# A minibinder against an RloB domain, mutation by mutation

The binder covered an exposed strand edge and a neighboring patch of hydrophobic helices on the target, an RloB domain-containing protein from Streptosporangiaceae. Every structure here, and every gain, loss or tie in binding, was a computational estimate rather than a measurement.

Target: MTVGMLLSFRTANRRRNLDDYDESDEVWCVLDTELDSNLTGRMLAKAGGKVRLALSTPCFDFWLLLHHKDHRAPFQAAGDAEKALKCVLPGWSKGNTRFADFRDGVDDACRRAKAADPEGENHMRNPSTSVWRLVESIQASAKA

Starting binder: MKKIIEFDFGPVFLLSDKAKKKNSSKKVPVKIRISVDEDGYVKIIINDGKKRRKIIVPPDFDFILFLLLLIFLS

The 74-residue binder paired its third strand with the target's E26–V30 and laid its second helix against the target's F60, W63, F99 and V135. Each mutant was compared with the template, the best design up to that point. Mutated residues always belong to the binder, and their contact partners to the target.

## 1. K43M, K50L, D62E

K43 and K50 grazed the target's D19 and A144, respectively, while D62 hydrogen-bonded to T97. Under these mutations, predicted binding was unaffected, and the template stayed. M43 and L50 added packing. E62 traded T97 for a salt bridge to K94 but approached the target's like-charged D61, so gains and costs may have canceled.

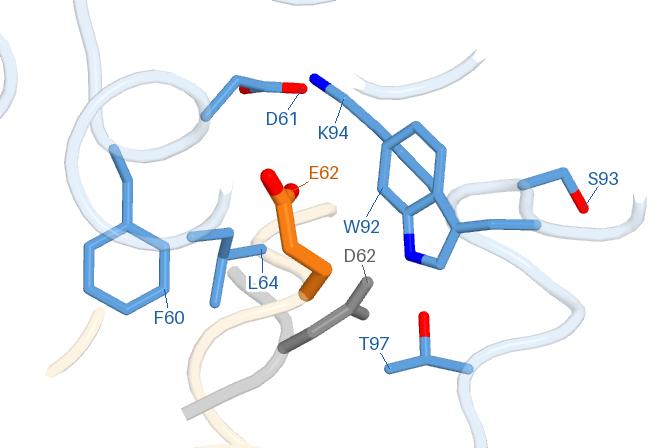
D62E near target F60, D61, K94 and T97, with the old side chain gray, the new one orange and the target blue. These views use one predicted model apiece and draw its polar contacts as dashes; a bond that most other predictions lack is treated as absent in the text.

## 2. D17P, Y41F, D48K

D17 formed a salt bridge with the target's K143, Y41 hydrogen-bonded to the G4 backbone, and D48 to S141. Swapped into the template, the trio severely impaired predicted binding. No reliable pose emerged. Each mutation removed a polar link, but their effects could not be separated.

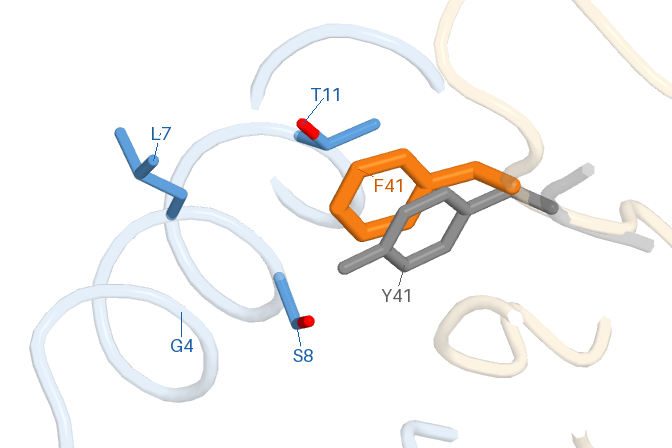
Y41F beside target G4, L7, S8 and T11.

## 3. S16A, I46V, D48E, F63D

S16 touched the target's A142, I46 touched I138, D48 bonded to S141, and F63 nestled against V30, F60 and L134. Benchmarked against the template, this mutant ranked far lower for predicted binding. Its placement was uncertain. Burying aspartate among hydrophobic residues was one plausible cost.

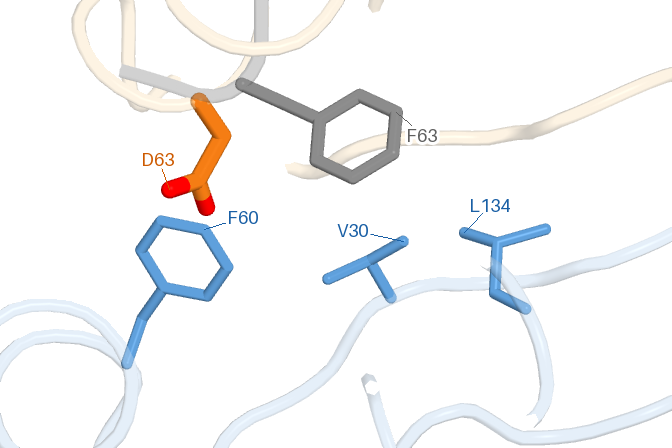
F63D, laid onto the template's pose, with target V30, F60 and L134.

## 4. Y41H

Y41, on the second strand, rested on the target's S8 and bonded to G4. After Y41H, predicted affinity was about the same, and the template stayed. Histidine both touched and hydrogen-bonded to S8, apparently an adequate substitute.

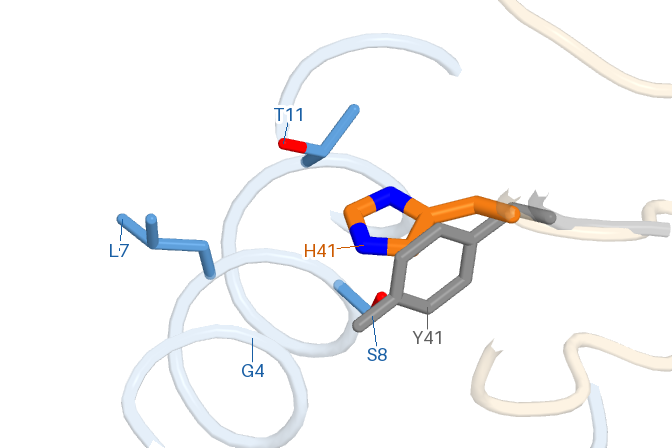
Y41H beside target G4, L7, S8 and T11.

## 5. F61L

F61, in the second helix, contacted the target's V30, L31, D32 and F60. In silico, the mutant's affinity declined relative to the template. Leucine kept only V30 and F60, suggesting that the ring's broader surface mattered.

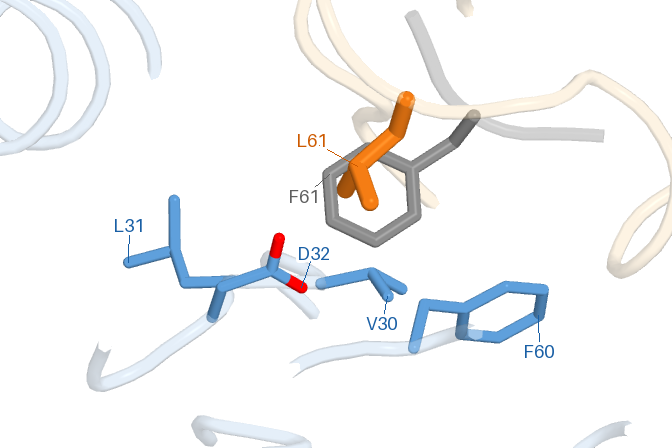
F61L with target V30, L31, D32 and F60.

## 6. S16R, D60Y, F66W

S16 touched the target's A142, D60 brushed K94, and F66 lay against W63, V131 and V135. With these mutations, the binder was predicted to bind about as well as before. Y60 bonded to D32 and W66 to H67, but R16 found no stable partner and the binder's F61 lost packing, perhaps offsetting the gains. The template stayed.

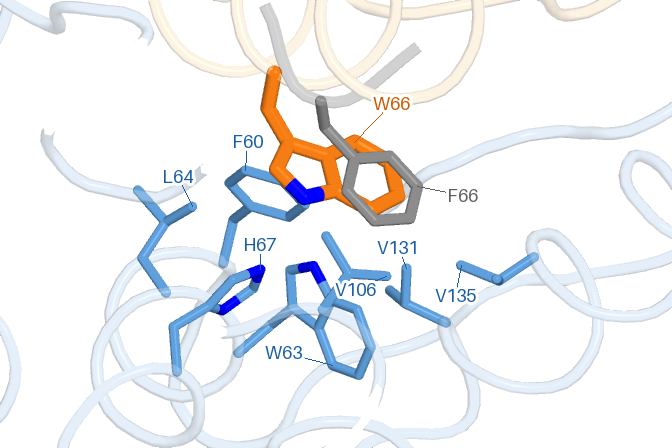
F66W among target F60, W63, L64, H67 and V135.

## 7. D48K, R53I, L69D

D48 bonded to the target's S141, R53 to E26, S137 and S141, and L69 contacted F99, F102, R103 and V106. Under these mutations, modeled binding was essentially unaffected, so the template stayed. In a shifted pose, K48 touched A142, I53 lay against E26 and I138, and D69 was nearly free. The contacts did not explain why such losses were tolerated.

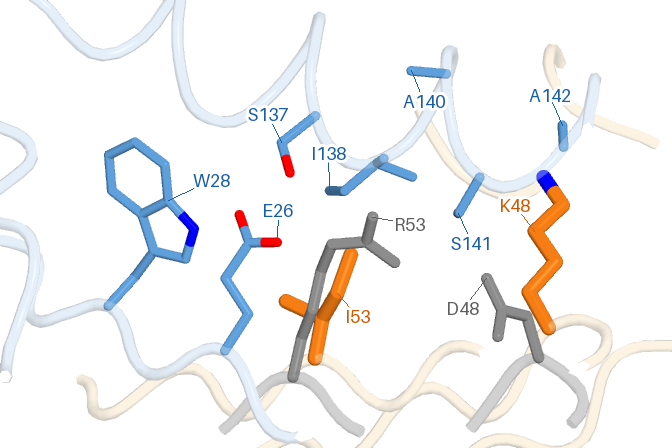
R53I and D48K near target E26, I138, S141 and A142.

## 8. I46E, R53N, D60Y, L70N

I46 and L70 contacted the target's I138 and V135, respectively, R53 paired with E26, and D60 skimmed K94. Introduced into the template, these mutations sharply impaired predicted binding. No dependable complex formed in the model. Making two hydrophobic contacts polar may have contributed.

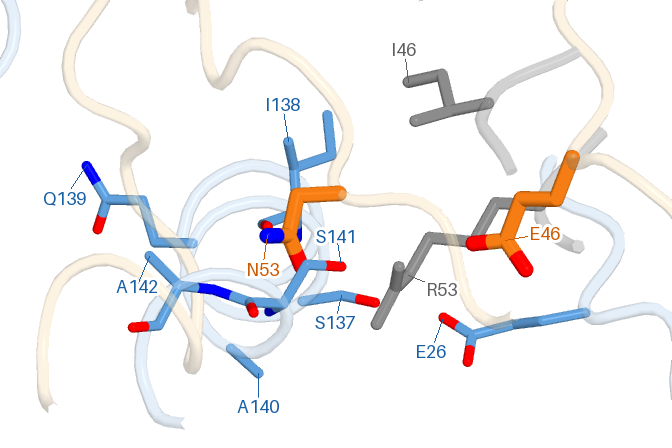
R53N and I46E, overlaid on the template's pose, near target E26, S137 and I138.

## 9. D17Y

The loop residue D17 paired with the target's K143. Benchmarked against the template, D17Y ranked lower for predicted binding. Its pose was unresolved. Neutral tyrosine could not keep the salt bridge, a likely cause.

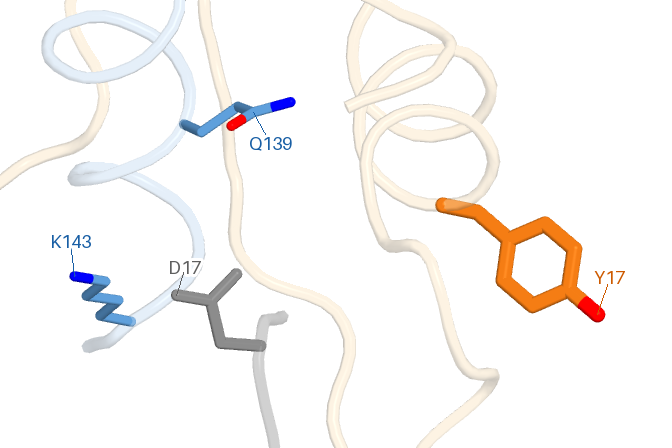
D17Y, overlaid on the template's pose, near target Q139 and K143.

## 10. D48S

D48, on the second strand, touched and hydrogen-bonded to the target's S141. After D48S, predicted affinity was much lower, with no trustworthy pose. Serine may have been too short, but length was not the whole story: longer residues had appeared in both tolerated and much weaker combinations.

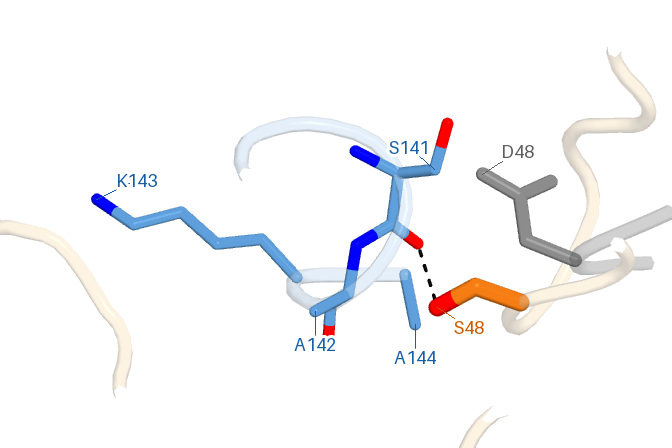
D48S beside target S141, A142, K143 and A144.

## 11. F66E

F66 lay against the target's W63, V131 and V135. In silico, the mutant's affinity improved, and it became the template. The binder shifted, E66 touched L64 and hydrogen-bonded to T97, and the binder's D62 gained a salt bridge to the target's K94. The benefit probably came from this repositioning rather than from a pocket that preferred charge.

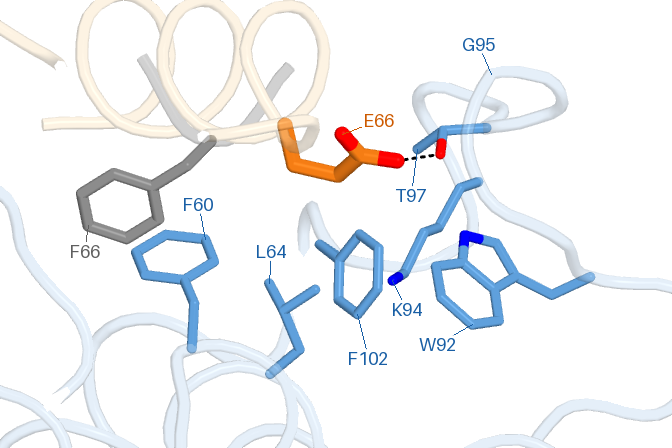
F66E, with the old binder laid onto the new pose, near target L64, K94 and T97.

## 12. R53I, F63T, L68I

R53 bonded to the target's E26, S137 and S141, F63 now contacted F60, D61, L64, W92 and K94, and L68 had no regular partner. With these mutations, the binder was expected to bind about as well as before. The pose moved, I53 touched E26 and S137, T63 kept only F60, and I68 remained free. Neither large side chain seemed essential, but the template stayed.

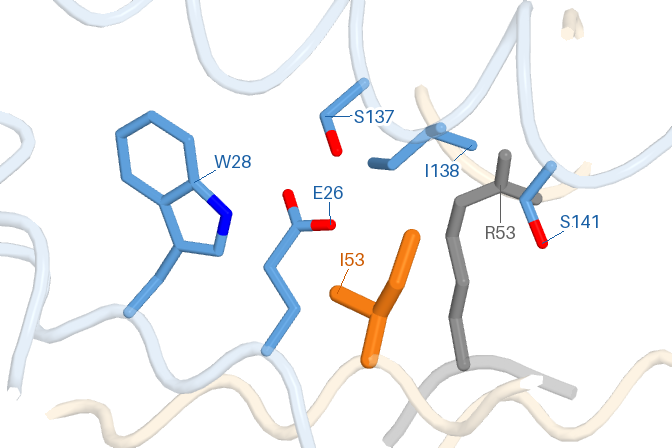
R53I near target E26, W28, S137 and I138.

## 13. F61K

F61 rested on the target's V30 and F60. Under F61K, predicted binding was far worse. Lysine made no lasting contact, the binder moved, and its links to the target's K94 and T97 from D62 and E66 broke. As with F61L, the ring seemed to help seat the helix.

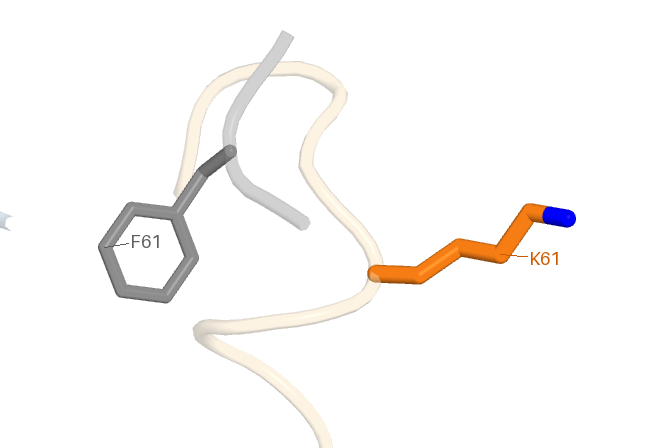
F61K, with the old binder laid onto the new pose and no target residue close enough to draw.

## 14. F63I, L70V, L73E

F63 lay around the target's F60 and W92, L70 touched W63 and V135, and L73 contacted F99, F102, R103 and V106. Swapped into the template, the set boosted predicted binding and was carried forward. I63 kept F60, V70 reached V106, V135 and I138, and E73 had no consistent partner. Smaller side chains may have let the helix resettle, though none was tested alone.

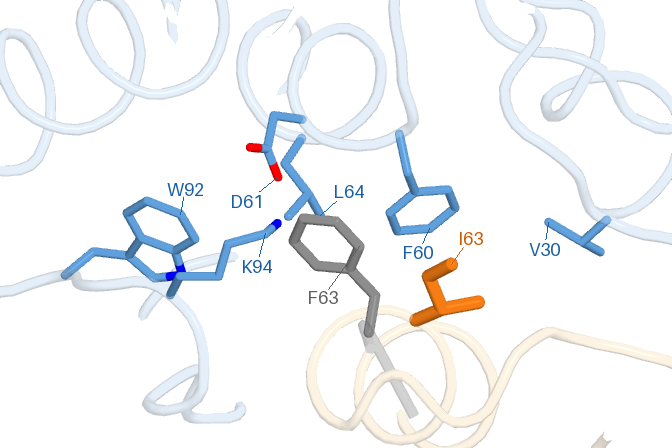
F63I near target V30, F60, L64 and W92.

## 15. Y41F, D48K, R53I, E66Y

Y41 bonded to the target's G4, D48 to S141, and R53 to E26, S137 and S141. E66 by now bonded to W63 and H67. Benchmarked against the template, this mutant ranked higher for predicted binding and replaced it. Y66 kept both bonds and extended its packing to H67 and F102. K48 touched S141 and A142, while F41 and I53 made little contact. Tyrosine's ring and hydroxyl offered a plausible, unisolated explanation.

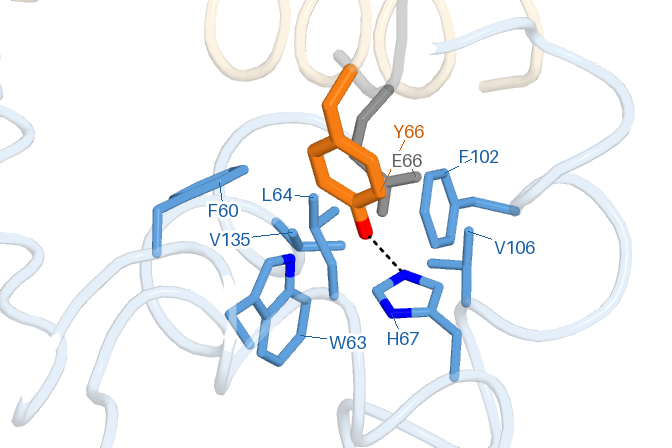
E66Y among target F60, W63, L64, H67 and F102.

## 16. E6A, K51M, D62L, L69F

E6 had no regular partner, K51 paired with the target's E26, D62 bonded to G95 and T97, and L69 touched F99, F102 and R103. After these mutations, computed affinity was lower. In a shifted pose, A6 stayed free, M51 touched D25, L62 lay against L64, W92 and T97, and F69 lost R103. The new packing probably failed to repay the lost polar bonds.

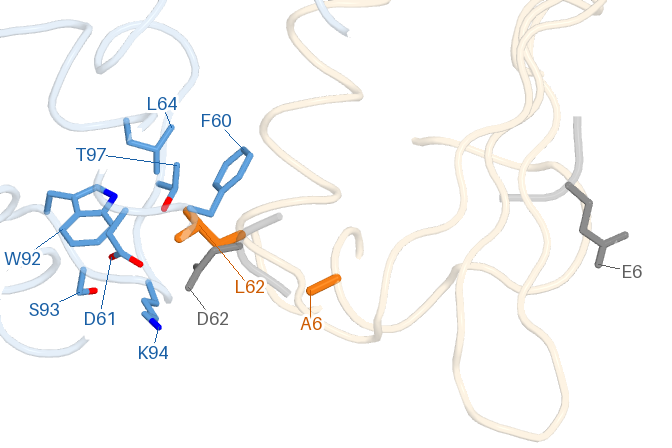
D62L and E6A, with target L64, W92, K94 and T97.

## 17. F41L, I55P, L69A

F41 had no stable partner, I55 contacted the target's L134 and I138, and L69 touched F99, F102 and R103. In silico, affinity fell far below the template's, and no convincing pose remained. Proline was the leading suspect, since it lacks a backbone NH and could distort the pairing strand.

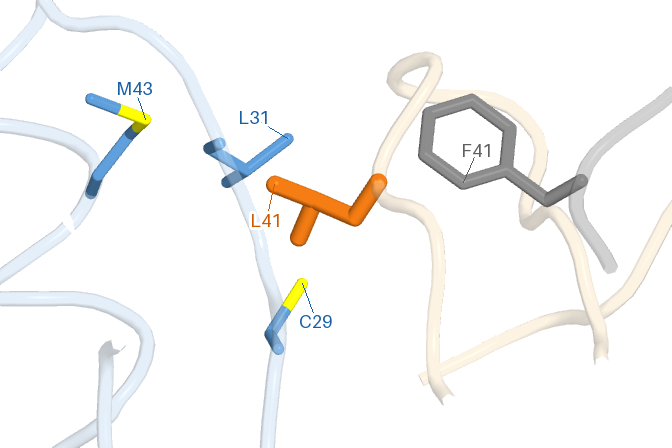
F41L, overlaid on the template's pose, near target C29, L31 and M43.

## 18. L69D

L69 lay against the target's F99, F102 and R103. As for L69D, the binder was predicted to end up binding worse. Aspartate kept only F99, and neighboring helix contacts loosened. Charge beside aromatic rings may have been costly in this pose, although mutant 7 had tolerated it in another background.

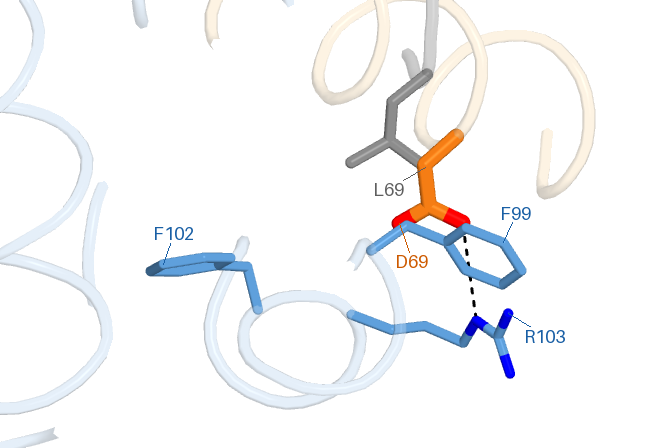
L69D beside target F99, F102 and R103.

## 19. K51R, R52E, L69N

K51 and R52 formed salt bridges with the target's E26 and D25, respectively, and L69 touched F99, F102 and R103. Under these mutations, predicted binding was better, giving a new template. The pose shifted. R51 kept E26 and added hydrogen bonds to S137 and A140, E52 bonded to S24 and paired its backbone with D25, and N69 retained only F99. The richer strand network plausibly outweighed the lost packing.

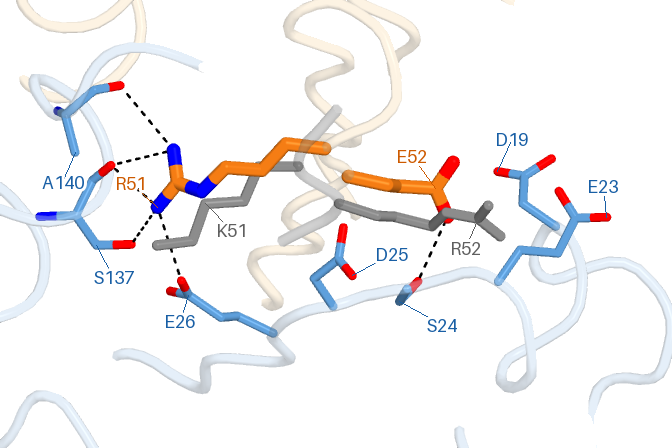
R52E and K51R near target S24, D25, E26, S137 and A140.

## The final design and what the target favored

Mutant 19 was the best overall, with a confidently modeled interface and far better predicted binding than the start. It carried Y41F, D48K, K51R, R52E, R53I, F63I, F66Y, L69N, L70V and L73E.

Final binder: MKKIIEFDFGPVFLLSDKAKKKNSSKKVPVKIRISVDEDGFVKIIINKGKREIKIIVPPDFDIILYLLNVIFES

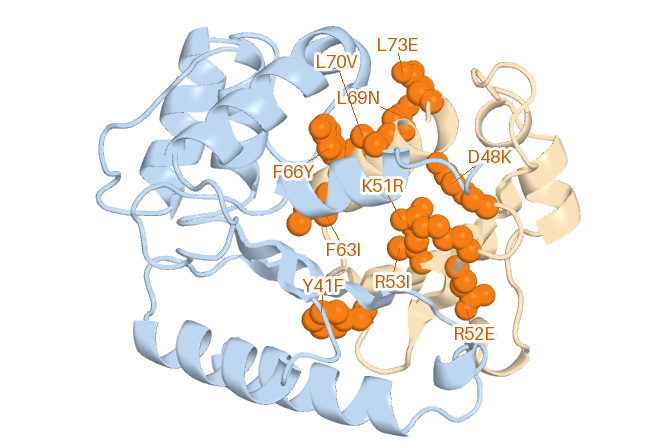
The final complex, with the target pale blue, the binder pale orange and the mutated side chains as orange spheres.

The predictions favored an intact binder strand at 52–56, paired with the target's D25–V30, with hydrophobic I55 against the target's L134 and I138. Beside it, the binder's R51 engaged the target's E26, and K48 bonded to the backbone of the target's I138 and A140.

Along the binder's helix, they favored phenylalanine at 61, despite its absence from the final contacts, aspartate at 62 for the target's G95–T97 loop, and compact hydrophobic residues at 63 and 70. Tyrosine at 66 supplied both packing and hydrogen bonds to the target's W63 and H67, and the binder's E73 ultimately paired with the target's R103. Most of these choices were supported only in combination.

In the backgrounds tested, the predictions disfavored D17Y, D48S, F61L, F61K and L69D on their own. More tentatively, they argued against proline in the pairing strand, aspartate at 63, and trading the polar bonds at 51 and 62 for hydrophobic contact.